# A nanobody against an Acinetobacter carrier domain

The starting design is a 125-residue nanobody that lays its three binding loops across the N-terminus and a C-terminal helical stretch of an Acinetobacter carrier domain-containing protein. Every structure and binding outcome here is computed, not measured.

Target sequence: MTKKDIEAALISTLQEIQLVSGLECPPLTKNTTPLADLPQFDSKVWPIAVCLIGEKLGIDLPNDVNIFKKEDSCDSLDISEIVNKVLSLVENTIEIEIKKVYLQ

Starting nanobody: EVQLVESGGGLVQPGGSLRLSCAASRFTPDISLLYWVRQAPGKGLEWVSEIWGQSGRTKYPDSVKGRFTISRDNAKNTLYLQMNSLRPEDTAVYYCAAYILSLGPGGRARLDFYRGQGTLVTVSS

The predicted pose of the binder on its target:
Amino acid sequence: MTKKDIEAALISTLQEIQLVSGLECPPLTKNTTPLADLPQFDSKVWPIAVCLIGEKLGIDLPNDVNIFKKEDSCDSLDISEIVNKVLSLVENTIEIEIKKVYLQ
Amino acid sequence: EVQLVESGGGLVQPGGSLRLSCAASRFTPDISLLYWVRQAPGKGLEWVSEIWGQSGRTKYPDSVKGRFTISRDNAKNTLYLQMNSLRPEDTAVYYCAAYILSLGPGGRARLDFYRGQGTLVTVSS
């Protein structure tokens, strides 16, 4: 699993959510900010997006972290920044699983 | 498949320093945890350092914190362990190891585990 795999899962998920919701999906680039740029992509939707990204990657991601904005601010993240945030979540999830093996 | 080969072990006096190397057959772009474990004579495996291949985040247990430093050189496909202020209790076989996150059958993520053969470090007067 690479950063490119994470980016592909993110873009595919955003496109699928907009399609299923009957909403427009503008062309997605590394500079797109989904919370700002996607119609009706809000607090009811981003937790679903996190679950779908995890499903595409074959890993359980925590859905209580808003990967689409900076912590402690209203600033929206772009695709590149969201990919790095997902990377951090994946690393933390794997670390927990590895530590279960070590501590047994 | 990844192969890991440790080197740089030897005899060193207490208070001395040693740098271990771990040559990997390749570093993949996959998300990975690289680490060092050691096994002292008659004891179990003890984790001594780790580094994440993508983020570069590191961790150390209290027993070695401040004395050992893990690093990597992606151009050389090599993981390092710098050991300073060595003590007799650091005497062990040191192993380089990795967990690599790959896609298994059906697109399910899995952790593949790799470990080297080890290199002996003896800290003695």

Numbering is sequential along each chain, with no antibody scheme. CDR1 covers the target's Met1 and reaches Ile98 and Tyr102. CDR2 faces the target's Glu91 and Glu95, while CDR3 rests against its Met1, Ile94 and Ile98. Each variant edits the nanobody and is compared with the reference, the best design so far.

## The helix face and the N-terminus

What does L33R+R57L do? Leu33 touches target Ile98, while Arg57 hydrogen-bonds to target Asn92 and forms a salt bridge with Glu95. Predicted binding is much weaker, and no reliable pose emerges. A charge beside nonpolar Ile98 is a plausible cause, though the edits are not separated.

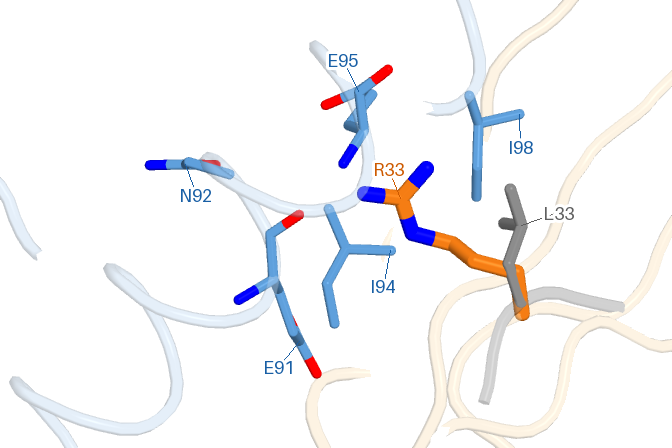
L33R laid onto the earlier design's pose, with the old side chain gray, the new one orange and target residues, including Ile94 and Ile98, blue. In every panel, a dashed line is a polar contact in that particular model; the description keeps to bonds found in a majority of the models.

How does D30E+I31L fare? Asp30 and Ile31 both hydrogen-bond to the backbone of target Met1, and Ile31 nestles among Met1, Leu87 and Val90. The pair is expected to hurt, and the binder's placement becomes uncertain. Both edits conserve chemistry, so this spot may be sensitive to shape.

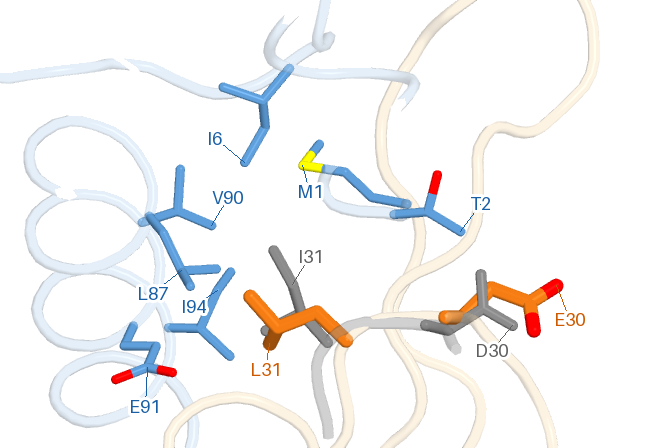
D30E+I31L near target Met1, Leu87 and Val90.

What about G53S+F113E, at two positions with no steady hold on the target? Predicted binding is stronger, and this becomes the reference. Neither new residue makes a lasting contact, but binder Tyr99 now reaches target Tyr102, and binder Leu103 meets target Leu57. The benefit may be indirect, through the way the loops settle.

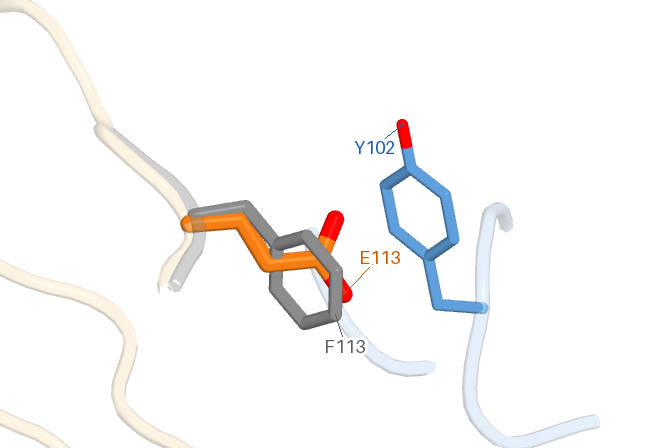
F113E with target Tyr102.

What follows from R57L+L101W? Arg57 bonds with target Asn92 and Glu95, while Leu101 lies against target Met1, Ile59 and Ile94. The result is a predicted loss. Trp101 keeps the same partners, but Leu57 of the binder loses touch, and Ser55 drops its hydrogen bonds to target Glu91. Crowding by the larger ring could be shifting the binder.

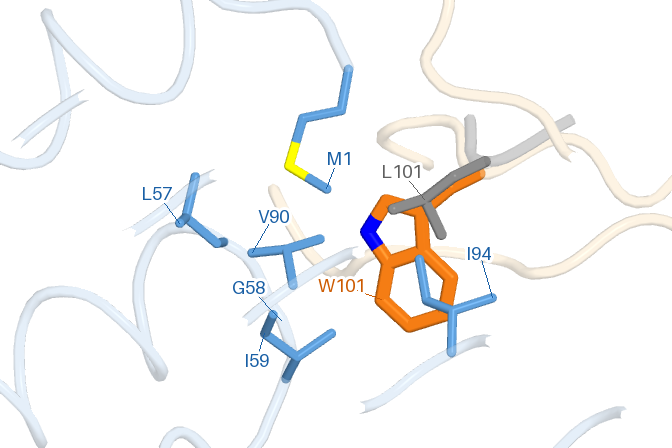
L101W among target Met1, Ile59 and Ile94.

Does P29D+Y99W change anything? Pro29 touches target Thr2, and Tyr99 touches target Ile98 and Tyr102. There is a predicted gain, and both edits carry forward. The new residues keep the same neighbors, so the contacts do not explain the improvement.

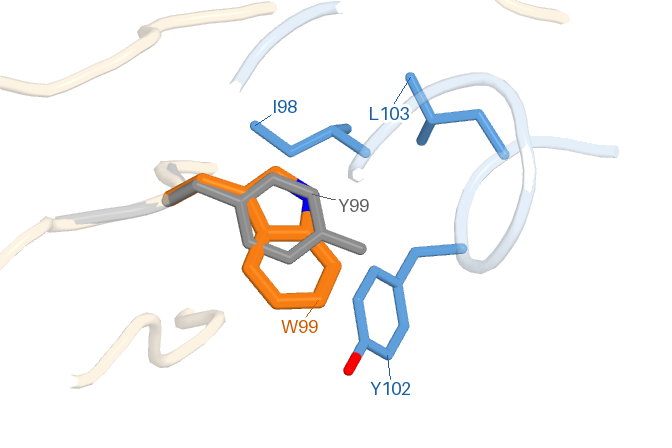
Y99W beside target Ile98 and Tyr102.

How does the interface take D30T+S55N? Asp30 bonds to the backbone of target Met1, and Ser55 holds target Glu91 through both backbone and side chain. Predicted binding falls sharply. Thr30 only grazes the N-terminus, and Asn55 keeps just the side-chain bond. Those losses probably outweigh new CDR3 bonds to target Gly58 and Asp60.

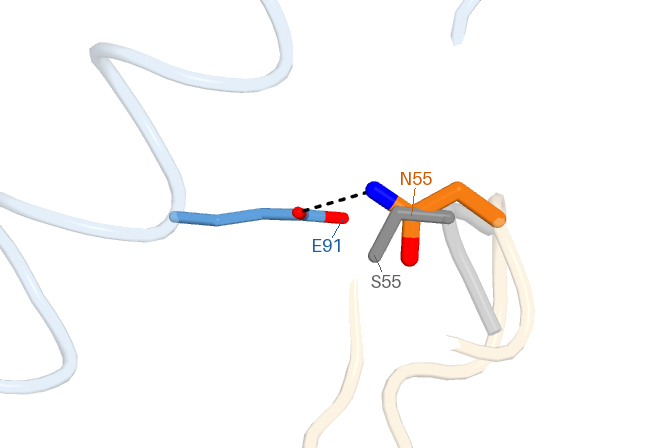
S55N next to target Glu91.

## The nonpolar surface around Ile94 of the target

What happens with L111E, where the leucine rests on target Ile94 and Ile98? Predicted binding is weaker. Glu111 gives up that packing and sits near target Glu97, so lost nonpolar contact and charge repulsion probably both contribute.

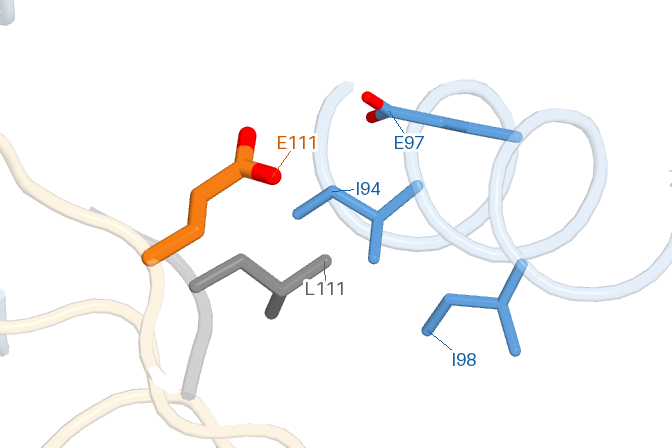
L111E with target Ile94, Glu97 and Ile98.

And I31P+S102R? Ile31 shares a backbone hydrogen bond with target Met1, which Ser102 only brushes. The predicted loss is large, with no dependable pose. Proline has no backbone NH and restricts loop shape, which could disrupt CDR1, although the bulky arginine may share the blame.

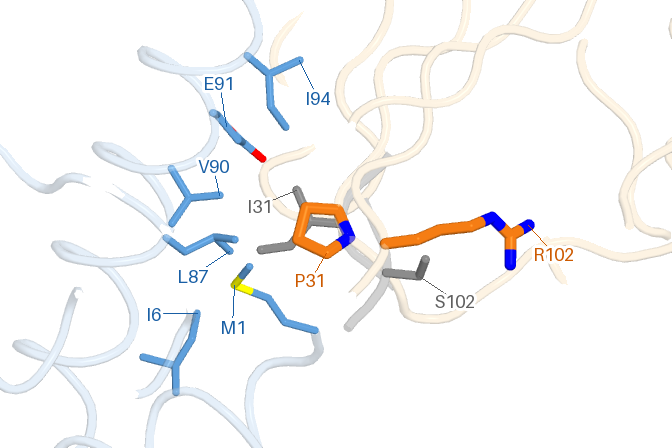
I31P+S102R near target Met1, Val90 and Ile94.

What does L101W do alone? Leu101 bonds to the backbone of target Met1 and fits against Met1, Ile59 and Ile94. Predicted binding is far weaker. Tryptophan retains those contacts, while binder Leu103 loses target Asp5. This suggests a site sized for leucine, where a larger ring reaches the same partners but fits poorly.

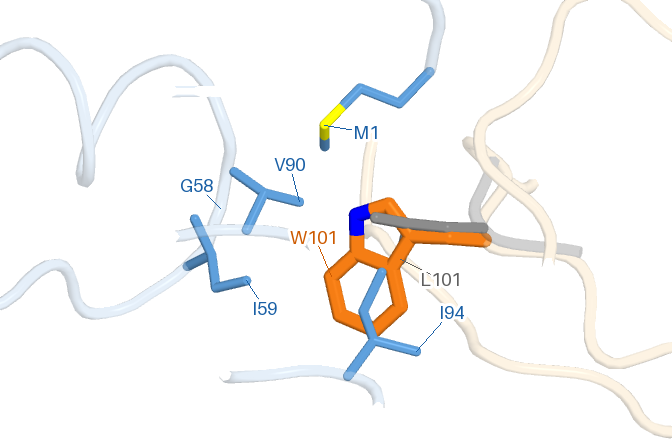
L101W beside target Met1, Gly58, Ile59 and Ile94.

## CDR2 and the charged side of the helix

What comes of R57S? In this reference, Arg57 forms salt bridges with target Glu91 and Glu95 and a hydrogen bond with Asn92. Predicted binding is about the same, and the reference stays. Serine makes no steady contact, while binder Val37 and Trp47 pick up target Tyr102. Those contacts may compensate, or the salt bridges may be worth little in competition with water.

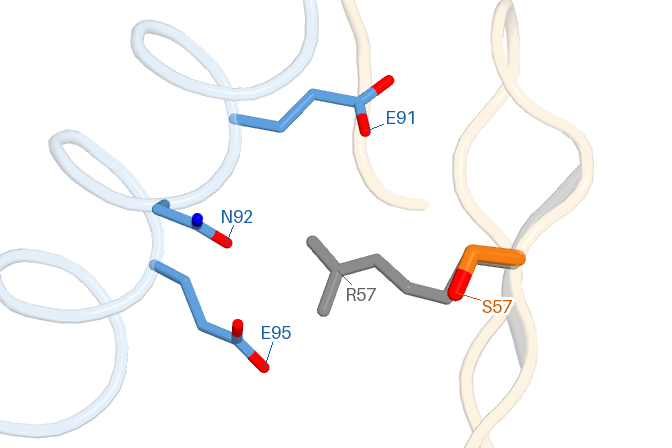
R57S facing target Glu91, Asn92 and Glu95.

Where does E50L+G107D lead? Glu50 sits near the like charge of target Glu95 and pairs with Lys99, while Gly107 skims target Lys56 through Gly58. It is expected to hurt badly, and the binder cannot be placed with confidence. Losing the lysine pairing may matter, as may losing glycine's flexibility, but neither is isolated.

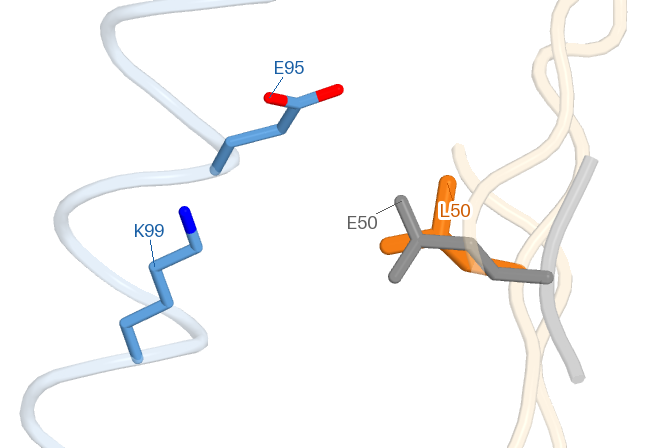
E50L with target Glu95 and Lys99.

What of T58I, where the threonine has no regular target partner? This edit is expected to help, and it joins the reference. Isoleucine also stays clear of the target, while target Tyr102 gains binder Val37 and loses Trp99. Isoleucine's preference for beta strands might steady the binder, but the contacts offer no direct explanation.

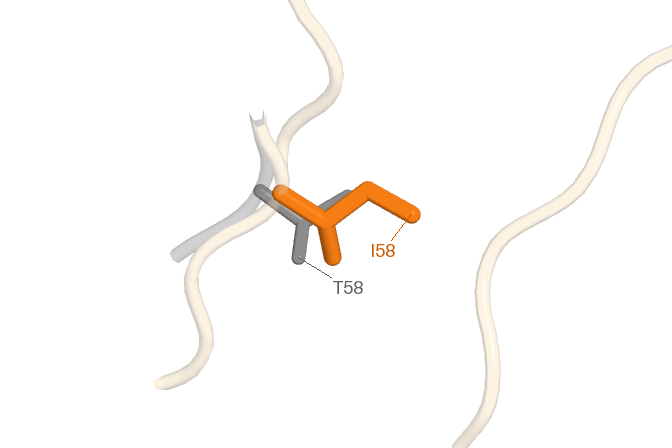
T58I, with no target residue close enough to draw.

## CDR3 and CDR2 on either side of the helix

How does W99A+G107E compare? Trp99 leans on target Ile98 and Val101, and Gly107 shares a backbone bond with target Gly58. Predicted binding is stronger, so both edits are kept. Ala99 still touches Ile98, while Glu107 makes only glancing contact. Binder Tyr35 gains target Ile98 and Leu45 bonds to the backbone of target Leu103, though CDR1 loosens on Met1. Removing the ring may let the binder reseat, but either edit could be responsible.

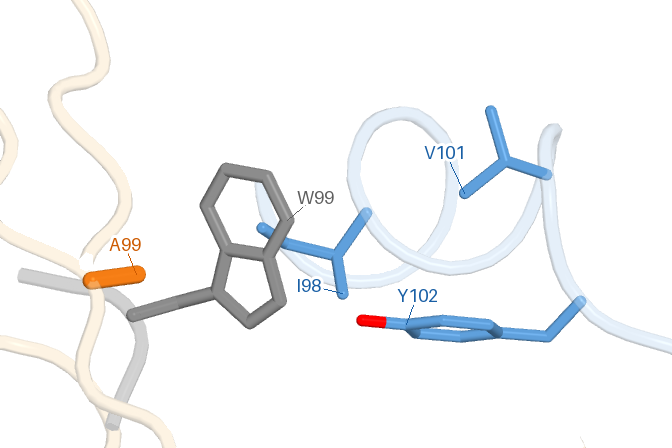
W99A near target Ile98, Val101 and Tyr102.

What does D29Y+S55D bring? Asp29 hardly meets target Thr2, whereas Ser55 hydrogen-bonds to target Glu91. It brings a predicted loss. Tyr29 stays peripheral, and Asp55 replaces the bonds with a negative charge beside Glu91. That repulsion is the likelier cause, even though CDR1 regains contacts with target Met1.

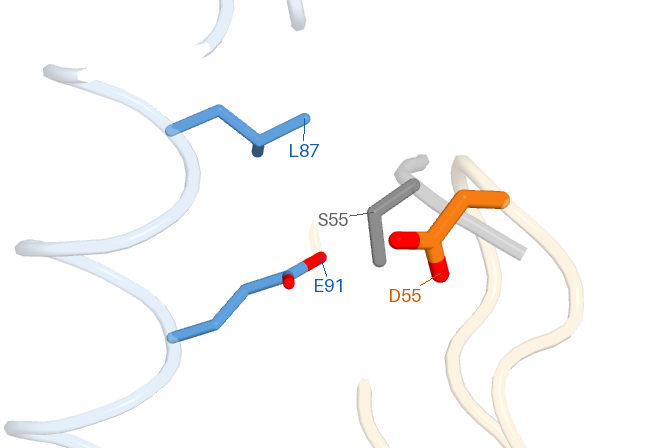
S55D beside target Leu87 and Glu91.

What is the effect of W52Q+R108S? Trp52 spans target Glu91, Ile94 and Glu95, while Arg108 lightly touches target Gly58 and Asp60. Predicted binding is much weaker. Gln52 hydrogen-bonds to target Asn92 and Glu95 but no longer covers Ile94, and Ser108 has no steady partner. The new polar bonds probably cannot replace a broad aromatic surface.

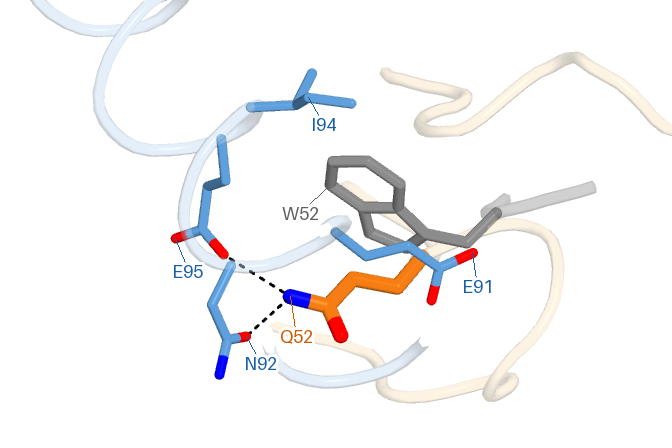
W52Q with target Glu91, Asn92, Ile94 and Glu95.

How about S55K+E113R, given that Ser55 bonds to target Glu91 and Glu113 now lies against target Ile98? The pair is expected to hurt. Arg113 keeps Ile98 and adds a salt bridge to target Glu97, but Lys55 loses Glu91. Lysine is probably too long to reproduce serine's close bonds, despite its complementary charge.

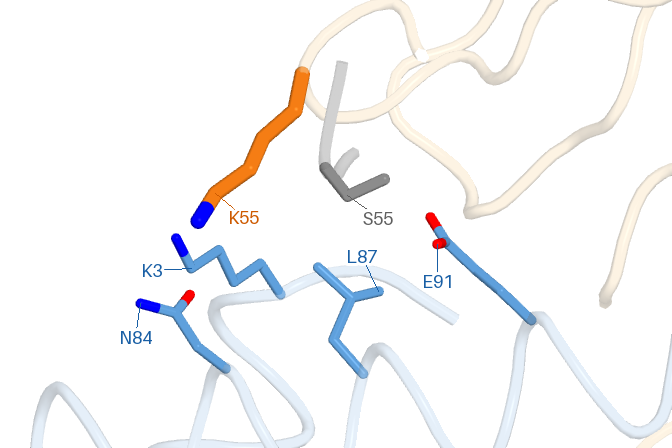
S55K near target Asn84, Leu87 and Glu91.

What happens with A109W+E113V? Ala109 sits on target Gly58 with a backbone hydrogen bond, and Glu113 touches target Ile98. A large predicted loss follows. Trp109 reaches target Met1 and Ile59 but forfeits the bond, Val113 scarcely reaches Ile98, and binder Leu45 loses its bond to target Leu103. The ring may displace CDR3, though valine could contribute too.

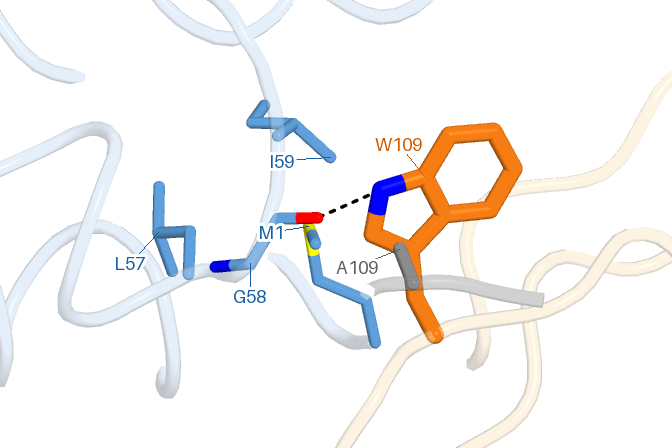
A109W among target Met1, Gly58 and Ile59.

## The whole interface

The best design carries P29D+G53S+T58I+Y99A+G107E+F113E. Its predicted binding is far stronger than the start's, and its interface is modelled with confidence.

Final nanobody: EVQLVESGGGLVQPGGSLRLSCAASRFTDDISLLYWVRQAPGKGLEWVSEIWSQSGRIKYPDSVKGRFTISRDNAKNTLYLQMNSLRPEDTAVYYCAAAILSLGPGERARLDEYRGQGTLVTVSS

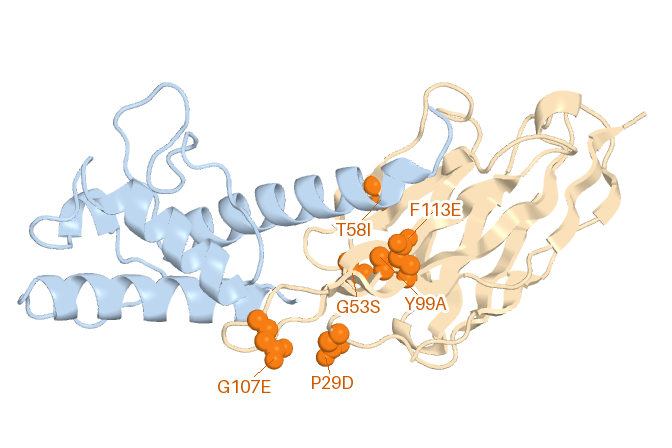
The final complex, with the target pale blue, the binder pale orange and side chains that differ from the start as orange spheres.

The predictions favor nonpolar cover for the target's Met1, Ile94 and Ile98, supplied by binder Leu33, Trp52, Leu101 and Leu111. Single edits give the clearest evidence: leucine beats tryptophan at 101 and glutamate at 111. Binder Tyr35, Val37 and Leu45 surround target Tyr102, and alanine suffices at 99, at least alongside Glu107.

Around that core, the predictions favor a small hydrogen-bonding serine at 55 facing target Glu91, with binder Glu50 and Lys59 paired to target Lys99 and Glu95. Arg57 appears replaceable. Backbone bonds from binder Asp30 and Leu101 to target Met1, and from Ala109 to target Gly58, hold the edges.

The changes to avoid, mostly inferred from paired edits, are charges at binder positions 33, 55 or 111, extra bulk at 101 or 109, loss of the ring at 52, and reshaping at 30 and 31.